The target was the bacterial nitrogen regulatory protein P-II, a signalling protein that helps coordinate nitrogen metabolism. The site combined a short helix, neighbouring strands and adjoining loops, and the binder was a 112-residue nanobody (VHH). All structures and outcomes were computed, with no affinity measurements behind them.

Target sequence: MKKIEAIIKPFKLDDVKDALQDIGIQGLTIFEAKGFGRQKGHTELYQGAEYVVDFLPKIKIEIIVEDQQVEAVVEAIQHAAYTGKIGDGKIFILPIDDIIRIRTKERGNNAL

Starting nanobody: EVQLVESGGGLVQAGGSLRLSCVASGISLSNNMNAWYRQPPGNERDWVATILEGVTDYADSVKGRFTVSRDNAKNTLYLQMNSLEPEDTATYYCWDFRGDIWGQGTLVTVSS

Computed backbone of the complex, before any changes:
């Protein structure tokens, strides 16, 4: 089992949701986030030097999938979230030991 | 019932200004991601601006002319639109991330 985390531009959320639905992924959890990165922002001065500081709204998506689903999910997210501009985000793939559905106490793939 | 209600649209000359409002009821806008979208006549809905706790981002076409803000005491999202162009003509919608809801829209018409 793997956890997929994706940081994406907020306006790409619907495209990613649709792409995941198309490959049979029904459940995902999303989080509001503020990202700092290389995107252009306002200019600040520090000790006489000028530099760019830019926190921007982002969305974090979390999905738990079976190992065989990982590549299909990653490709769906990457394609749907793509703009080609700086700030498209990143996808993280993390191993997880187990999943427990709180209501039923089901474990592993039965808890998906 | 949870609702978003947009207002402040109308007819304005190019170079003019408008301030749109989106009043939320049944949900709080505080500490939440909100956005403005617009749908030009005969076209798809386009992203305009996003706000999360004072952090903002804008579509390139409106940067420097539009400002998104929120008044938590009034539970209201705003879009200040300056230096309006005929290409800004659209129905403007507000969106709330947490409720995943849209308003019904307010029409803005910018004439030459």
């Amino acid at each position: 089992m793997k956890k997929i985390e994706a940081i994406i531009k907020p306006f790409k959320l619907d495209d990613v949701k649709d792409a995941l639905q198309d490959i049979g992924i029904q459940g995902l959890t999303i989080f509001e986030a503020k990202g700092f990165g290389r995107q252009k922002g306002h200019t600040e001065l520090y000790q006489g030097a000028e530099y760019v500081v830019d926190f921007l709204p982002k969305i974090k998506i979390e999905i738990i999938v079976e190992d065989q689903q990982v590549e299909a999910v990653v490709e769906a997210i990457q394609h749907a979230a793509y703009t080609g501009k700086i700030g498209d985000g990143k996808i993280f793939i993390l191993p997880i030991d187990d999943i427990i559905r709180i209501r039923t106490k089901e474990r592993g793939n039965n808890a998906l | 019932e949870v609702q978003l209600v947009e207002s402040g649209g109308g007819l304005v000359q190019a170079g003019g200004s408008l301030r749109l409002s989106c009043v939320a009821s049944g949900i709080s806008l505080s500490n939440n991601m909100n956005a403005w979208y617009r749908q030009p006549p005969g076209n798809e809905r386009d992203w305009v601006a996003t706000i999360l706790e004072g952090v903002t981002d804008y579509a390139d076409s409106v940067k420097g002319r539009f400002t998104v803000s929120r008044d938590n005491a009034k539970n209201t999202l705003y879009l200040q639109m300056n230096s309006l162009e005929p290409e800004d003509t659209a129905t403007y919608y507000c969106w709330d991330f947490r409720g995943d809801i849209w308003g019904q829209g307010t029409l803005v018409t910018v004439s030459s």

Residues are numbered sequentially along each chain, not by an antibody scheme. In the starting model, binder M33 in CDR1 lay against target P10, E32 and I59, and framework W47 met target F11. CDR2 covered target residues 32–34 and 55–57, while F97 in CDR3 reached target I30, E32 and I59. Each step made substitutions in the nanobody and was compared with the reference, the best design up to that point.

The first step was N31F/T50P. Binder N31 in CDR1 had grazed target E32, and T50 in CDR2 had rested on target P57. The variant's predicted affinity sank below that of the reference, and it was set aside. No reliable pose emerged. Proline lacks a backbone NH and may have disturbed the strand leading into CDR2, but the two substitutions could not be separated.

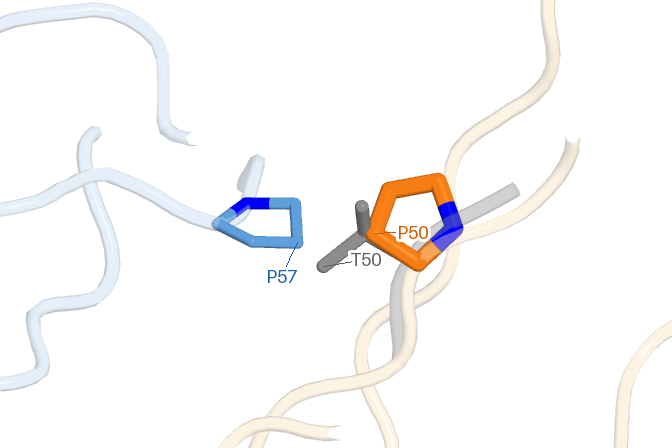
T50P overlaid on the earlier pose near target P57, with the old side chain in gray, the new one in orange and target residues in blue. Here and below, any dashes link polar atoms that lie close in one sampled model; some don't hold up in repeat predictions, and the text doesn't count them.

Step 2 introduced L52P/D57E in CDR2, where L52 had covered target E32, A33 and K34 and D57 had lain against target L56 and P57. The pair loosened predicted binding and was not kept. The binder could not be placed with confidence. Proline may have cost both side-chain coverage and backbone flexibility, although the longer glutamate could also have contributed.

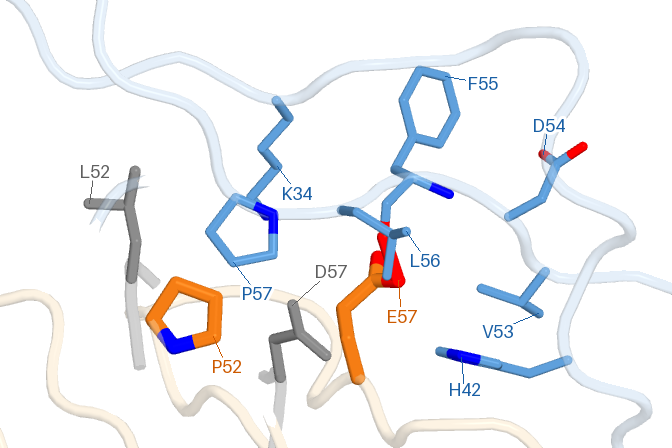
L52P/D57E with target K34, F55, L56 and P57.

In step 3, T50L/D57K replaced two CDR2 residues that had touched target P57, with binder D57 also reaching target L56. The resulting binder was predicted to bind more weakly, so the reference stood. Its pose was uncertain. Added bulk at position 50, charge reversal at position 57, or both may have fitted poorly around the target proline.

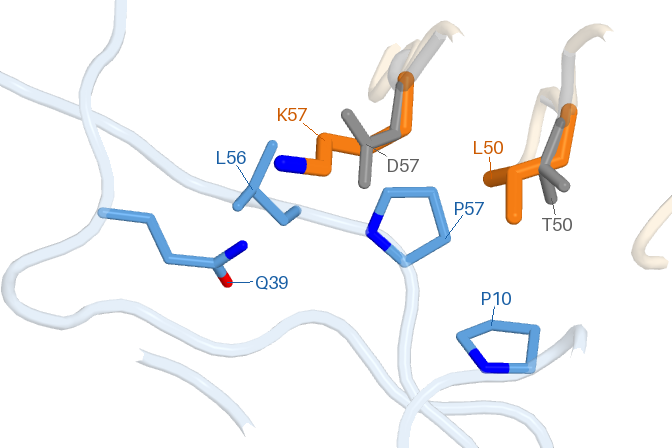
T50L/D57K overlaid on the earlier pose, with target P10, Q39, L56 and P57.

Step 4 made the single substitution L52F, at the CDR2 leucine lying across target E32, A33 and K34. Once it was introduced, the modelled interaction strengthened, and the variant became the reference. F52 touched the same target residues. Its broad, flat ring probably covered the alanine and the aliphatic stems of the glutamate and lysine more fully than leucine had.

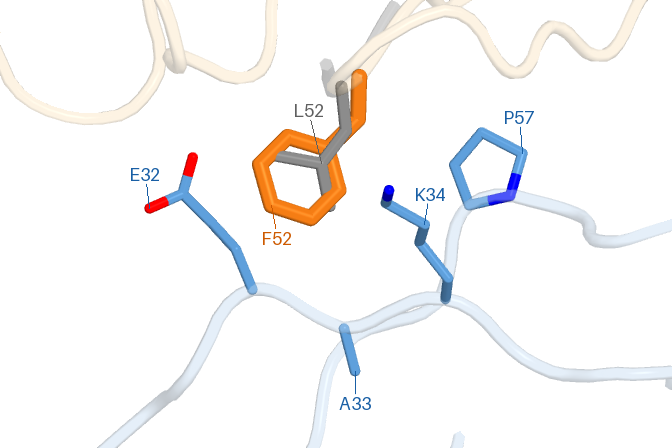
L52F with target E32, A33, K34 and P57.

Step 5 tested D100R in CDR3, where the aspartate had made no persistent contact with the target. Predicted affinity rose above the reference, and the substitution was carried forward. R100 formed a salt bridge with target D14, although it also came near the like charge of target K17. Binder M33 gained contact with target P57, and binder F97 shifted from target I30 and E32 toward P10. The long cationic side chain appeared to reach a partner on the helix that the short, acidic one could not use.

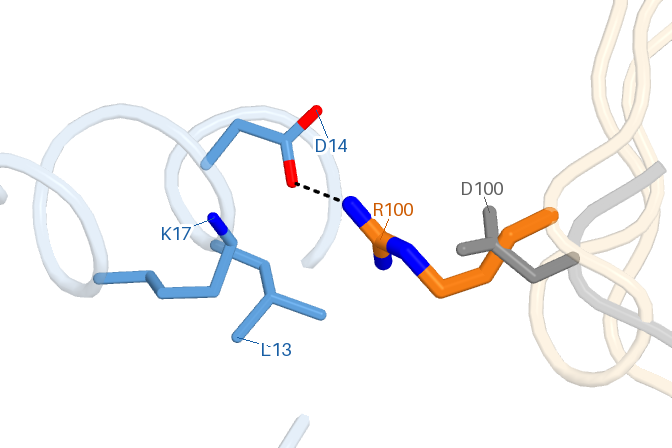
D100R with target L13, D14 and K17.

Step 6 combined D57G and F97L. Binder D57 had contacted target L56 and P57, and binder F97 had sat against target P10 and I59. These substitutions greatly loosened predicted binding and were discarded. No dependable pose remained. Both reduced side-chain size, plausibly stripping packing from two parts of the interface, but their shares of the loss were unknown.

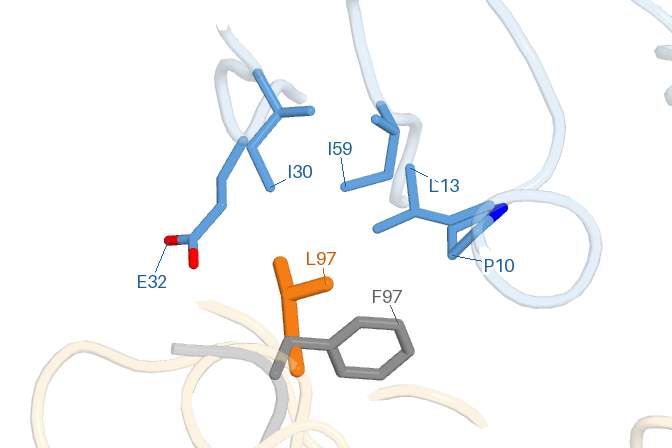
F97L with target P10, L13, I30, E32 and I59.

Step 7 placed G54D in CDR2, at a glycine with no steady target contact. Following this change, the binder was expected to bind far more weakly, and glycine was retained. The variant had no well-defined pose, and lost side-chain contacts could not explain the result. The turn may have required a backbone conformation that glycine adopts more readily than aspartate.

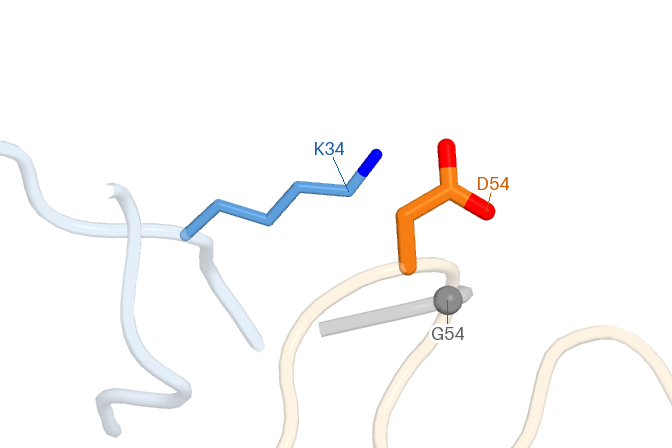
G54D overlaid on the earlier pose near target K34.

Step 8 was N31F/R100Q. Binder N31 had only brushed target E32, whereas R100 had paired with target D14 while lying close to K17. The computed interaction weakened, leaving the reference unchanged. F31 still made only marginal contact with target E32. Q100 hydrogen-bonded to target K17, but the salt bridge disappeared, and binder M33 and F97 reverted to their contacts from before step 5. The neutral hydrogen bond was probably a poor exchange for the ion pair, though N31F, also present in step 1, may have carried its own cost.

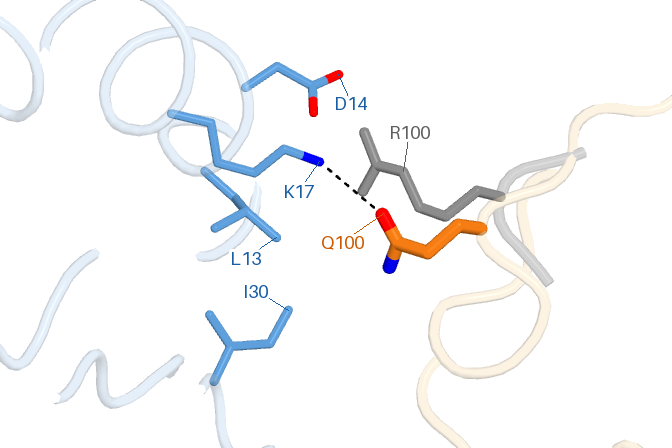
R100Q with target L13, D14, K17 and I30.

Step 9 examined D57R alone, replacing the CDR2 aspartate beside target L56 and P57. Predicted affinity fell far below the reference, and the variant was dropped. It yielded no trustworthy pose. A long cation may have been unwelcome near this lysine-bearing part of the target. Glutamate, lysine and glycine here had also accompanied predicted losses, each with a second substitution, consistent with a preference for aspartate's size as well as its charge.

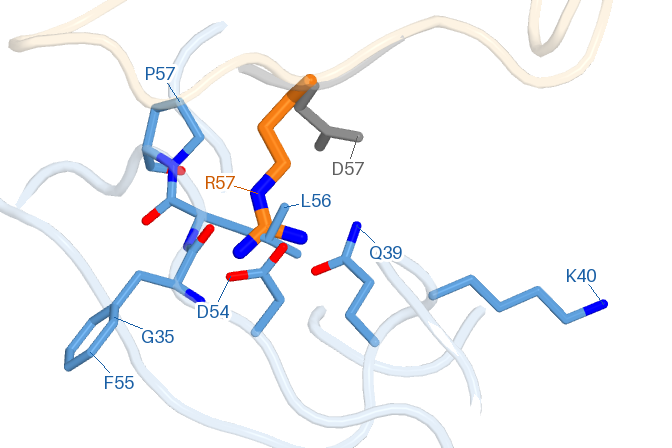
D57R overlaid on the earlier pose, with target Q39, K40, D54, F55, L56 and P57.

Step 10 introduced E53D/V55A in CDR2. Binder E53 had engaged target K34 through packing, a salt bridge and a backbone hydrogen bond, and binder V55 had nestled among target K34, F55, L56 and P57. The pair tightened predicted binding and entered the reference. Both new residues preserved those contacts, while binder D57 no longer touched target P57. The shorter side chains may have let the loop settle more comfortably, but this step alone could not assign the gain.

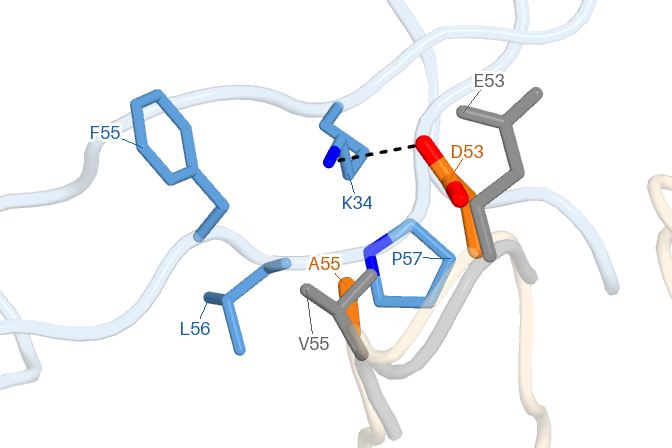
E53D/V55A with target K34, F55, L56 and P57.

Step 11 applied A55V, restoring valine where the alanine had met target K34, F55, L56 and P57. The binder was then predicted to bind more weakly, so alanine stayed. V55 reached the same residues, but binder D53 lost its backbone hydrogen bond to target K34 and binder F97 lost contact with target I59. This isolated a preference for alanine, at least beside D53, and suggested that the branched valine crowded a tight space.

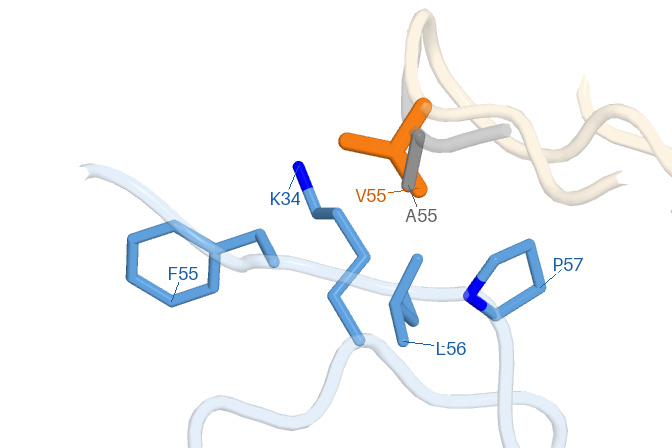
A55V with target K34, F55, L56 and P57.

Step 12 made F52E, at a CDR2 ring that by then contacted target P57 as well as E32, A33 and K34. The modelled interaction weakened sharply, and the substitution was not adopted. The binder's position became uncertain. Glutamate removed the aromatic surface and would have put a negative charge near target E32, costs that the nearby K34 apparently could not offset.

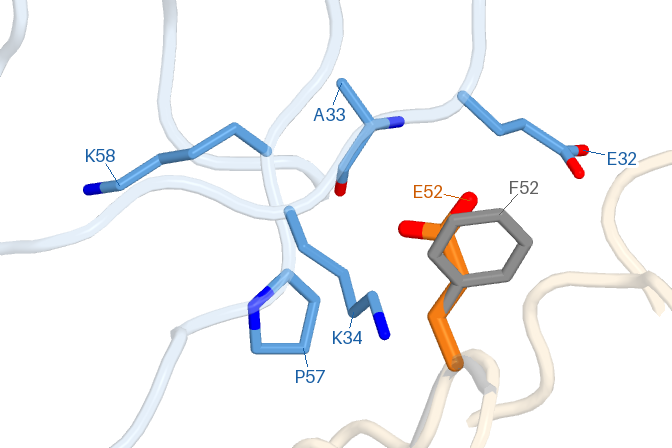
F52E overlaid on the earlier pose, with target E32, A33, K34, P57 and K58.

Step 13 tested L29I, at a CDR1 residue with no lasting target contact. Predicted affinity stayed about level with the reference, which was kept. I29 likewise remained off the interface, as might be expected for a conservative exchange. The backbone hydrogen bond from binder D53 to target K34 was lost, suggesting that this bond was not decisive by itself.

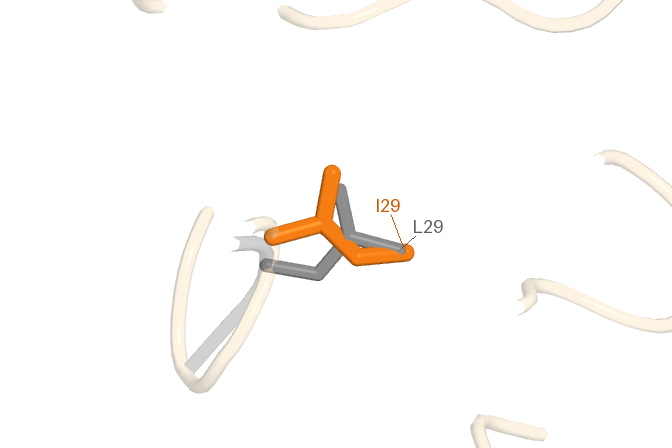
L29I, with no target residue close enough to be drawn.

In step 14, D53A removed the CDR2 carboxylate that had formed a salt bridge with target K34. The substitution loosened predicted binding and was not retained. A53 still packed against the lysine and kept the backbone hydrogen bond. With only the salt bridge missing, charge pairing was the likely contribution of the aspartate.

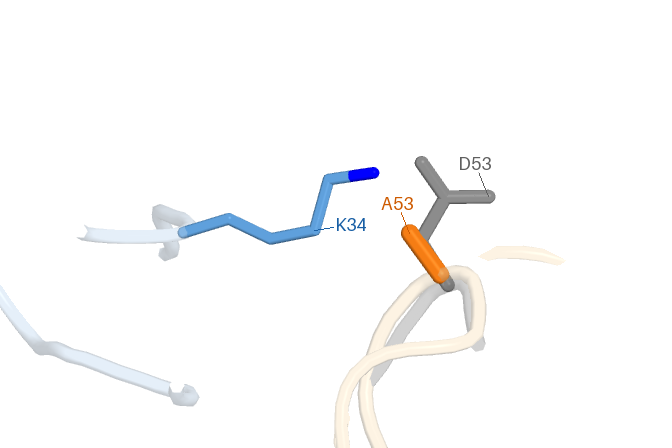
D53A with target K34.

Step 15 introduced M33I in CDR1, where methionine had spanned target P10, E32, P57 and I59. Weaker binding was predicted, and methionine remained. I33 kept the other contacts but no longer reached target P57, and the backbone hydrogen bond between binder D53 and target K34 was again absent. The long, flexible methionine probably filled this largely hydrophobic recess better than a shorter, branched residue.

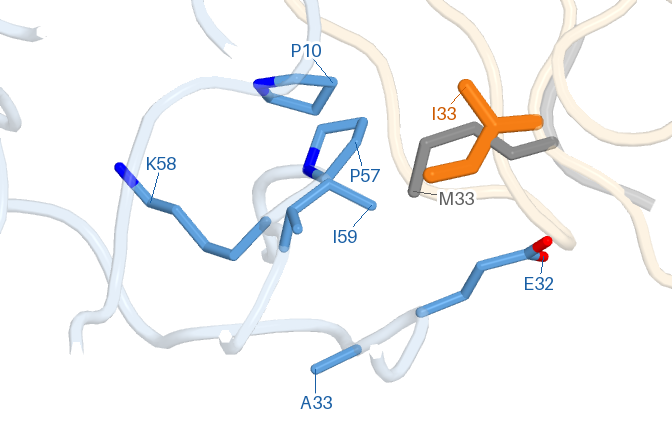
M33I with target P10, E32, P57 and I59.

Step 16 changed both neighbours of that methionine with N32H/N34M. Binder N32 had lightly touched target E32, and binder N34 had made no consistent contact. The computed interaction strengthened, and the pair joined the reference. H32 remained a marginal contact and M34 stayed off the target, but binder M33 regained a backbone hydrogen bond to target E32 seen in the starting model. The effect was probably indirect, through the shape of CDR1, and could not be credited to either substitution alone.

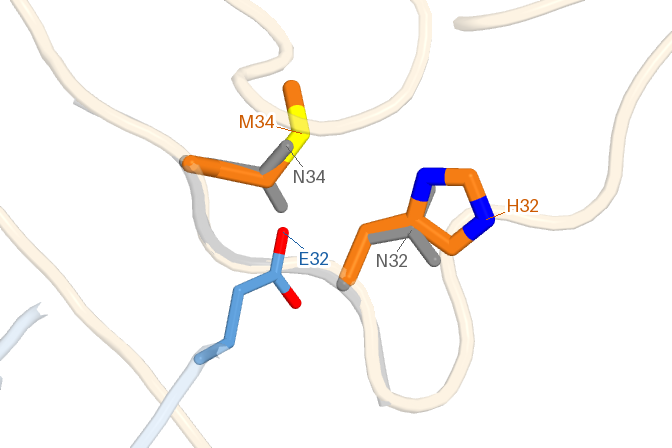
N32H/N34M with target E32.

Step 17 tested F52T, replacing the CDR2 ring over target E32, A33, K34 and P57. Predicted affinity dropped far below the reference, so phenylalanine was kept. No convincing pose was obtained. Because threonine is uncharged, missing nonpolar surface seemed sufficient to explain the loss, in keeping with the leucine, proline and glutamate variants at this position.

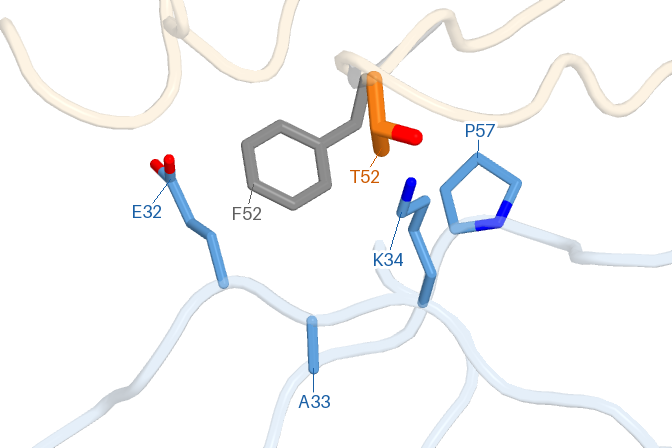
F52T overlaid on the earlier pose, with target E32, A33, K34 and P57.

The best design overall was the reference from step 16, carrying N32H/N34M/L52F/E53D/V55A/D100R. It was predicted to bind far better than the starting nanobody, and its interface was modelled with confidence.

Final nanobody: EVQLVESGGGLVQAGGSLRLSCVASGISLSNHMMAWYRQPPGNERDWVATIFDGATDYADSVKGRFTVSRDNAKNTLYLQMNSLEPEDTATYYCWDFRGRIWGQGTLVTVSS

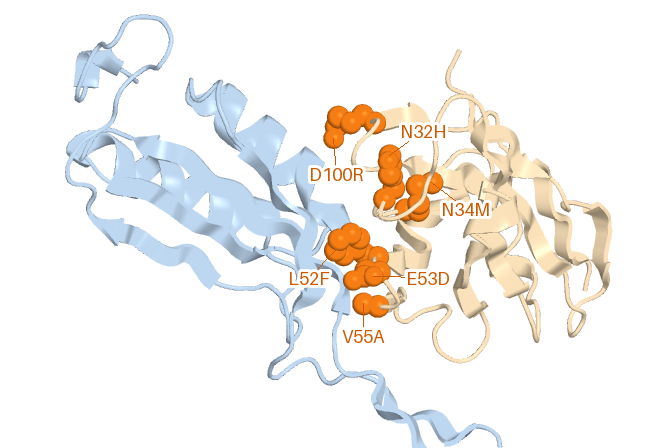
The whole final complex, with the target in pale blue, the binder in pale orange and side chains that differ from the start as orange spheres.

Overall, the predictions favored close nonpolar packing around target P10, A33, P57 and I59, bordered by complementary charges. The packing called for a large aromatic residue at binder position 52, a long, flexible methionine at 33 and a small alanine at 55. Binder T50 and F97 completed this surface, though they were changed only in pairs, and the untested W47 covered target F11. At the edges, the models favored an acid at binder 53 for target K34 and arginine at binder 100 for target D14. The final model also paired binder R98 with target E32 and binder D60 with target K85, neither of which was probed. Keeping binder G54 and D57 and adopting the H32/M34 pair were favored as well. The choices to avoid, by these predictions, were small or acidic residues at binder 52, branched residues at 33 or 55, loss of the acid at 53, aspartate at 54, arginine at 57 and, less certainly, proline in CDR2.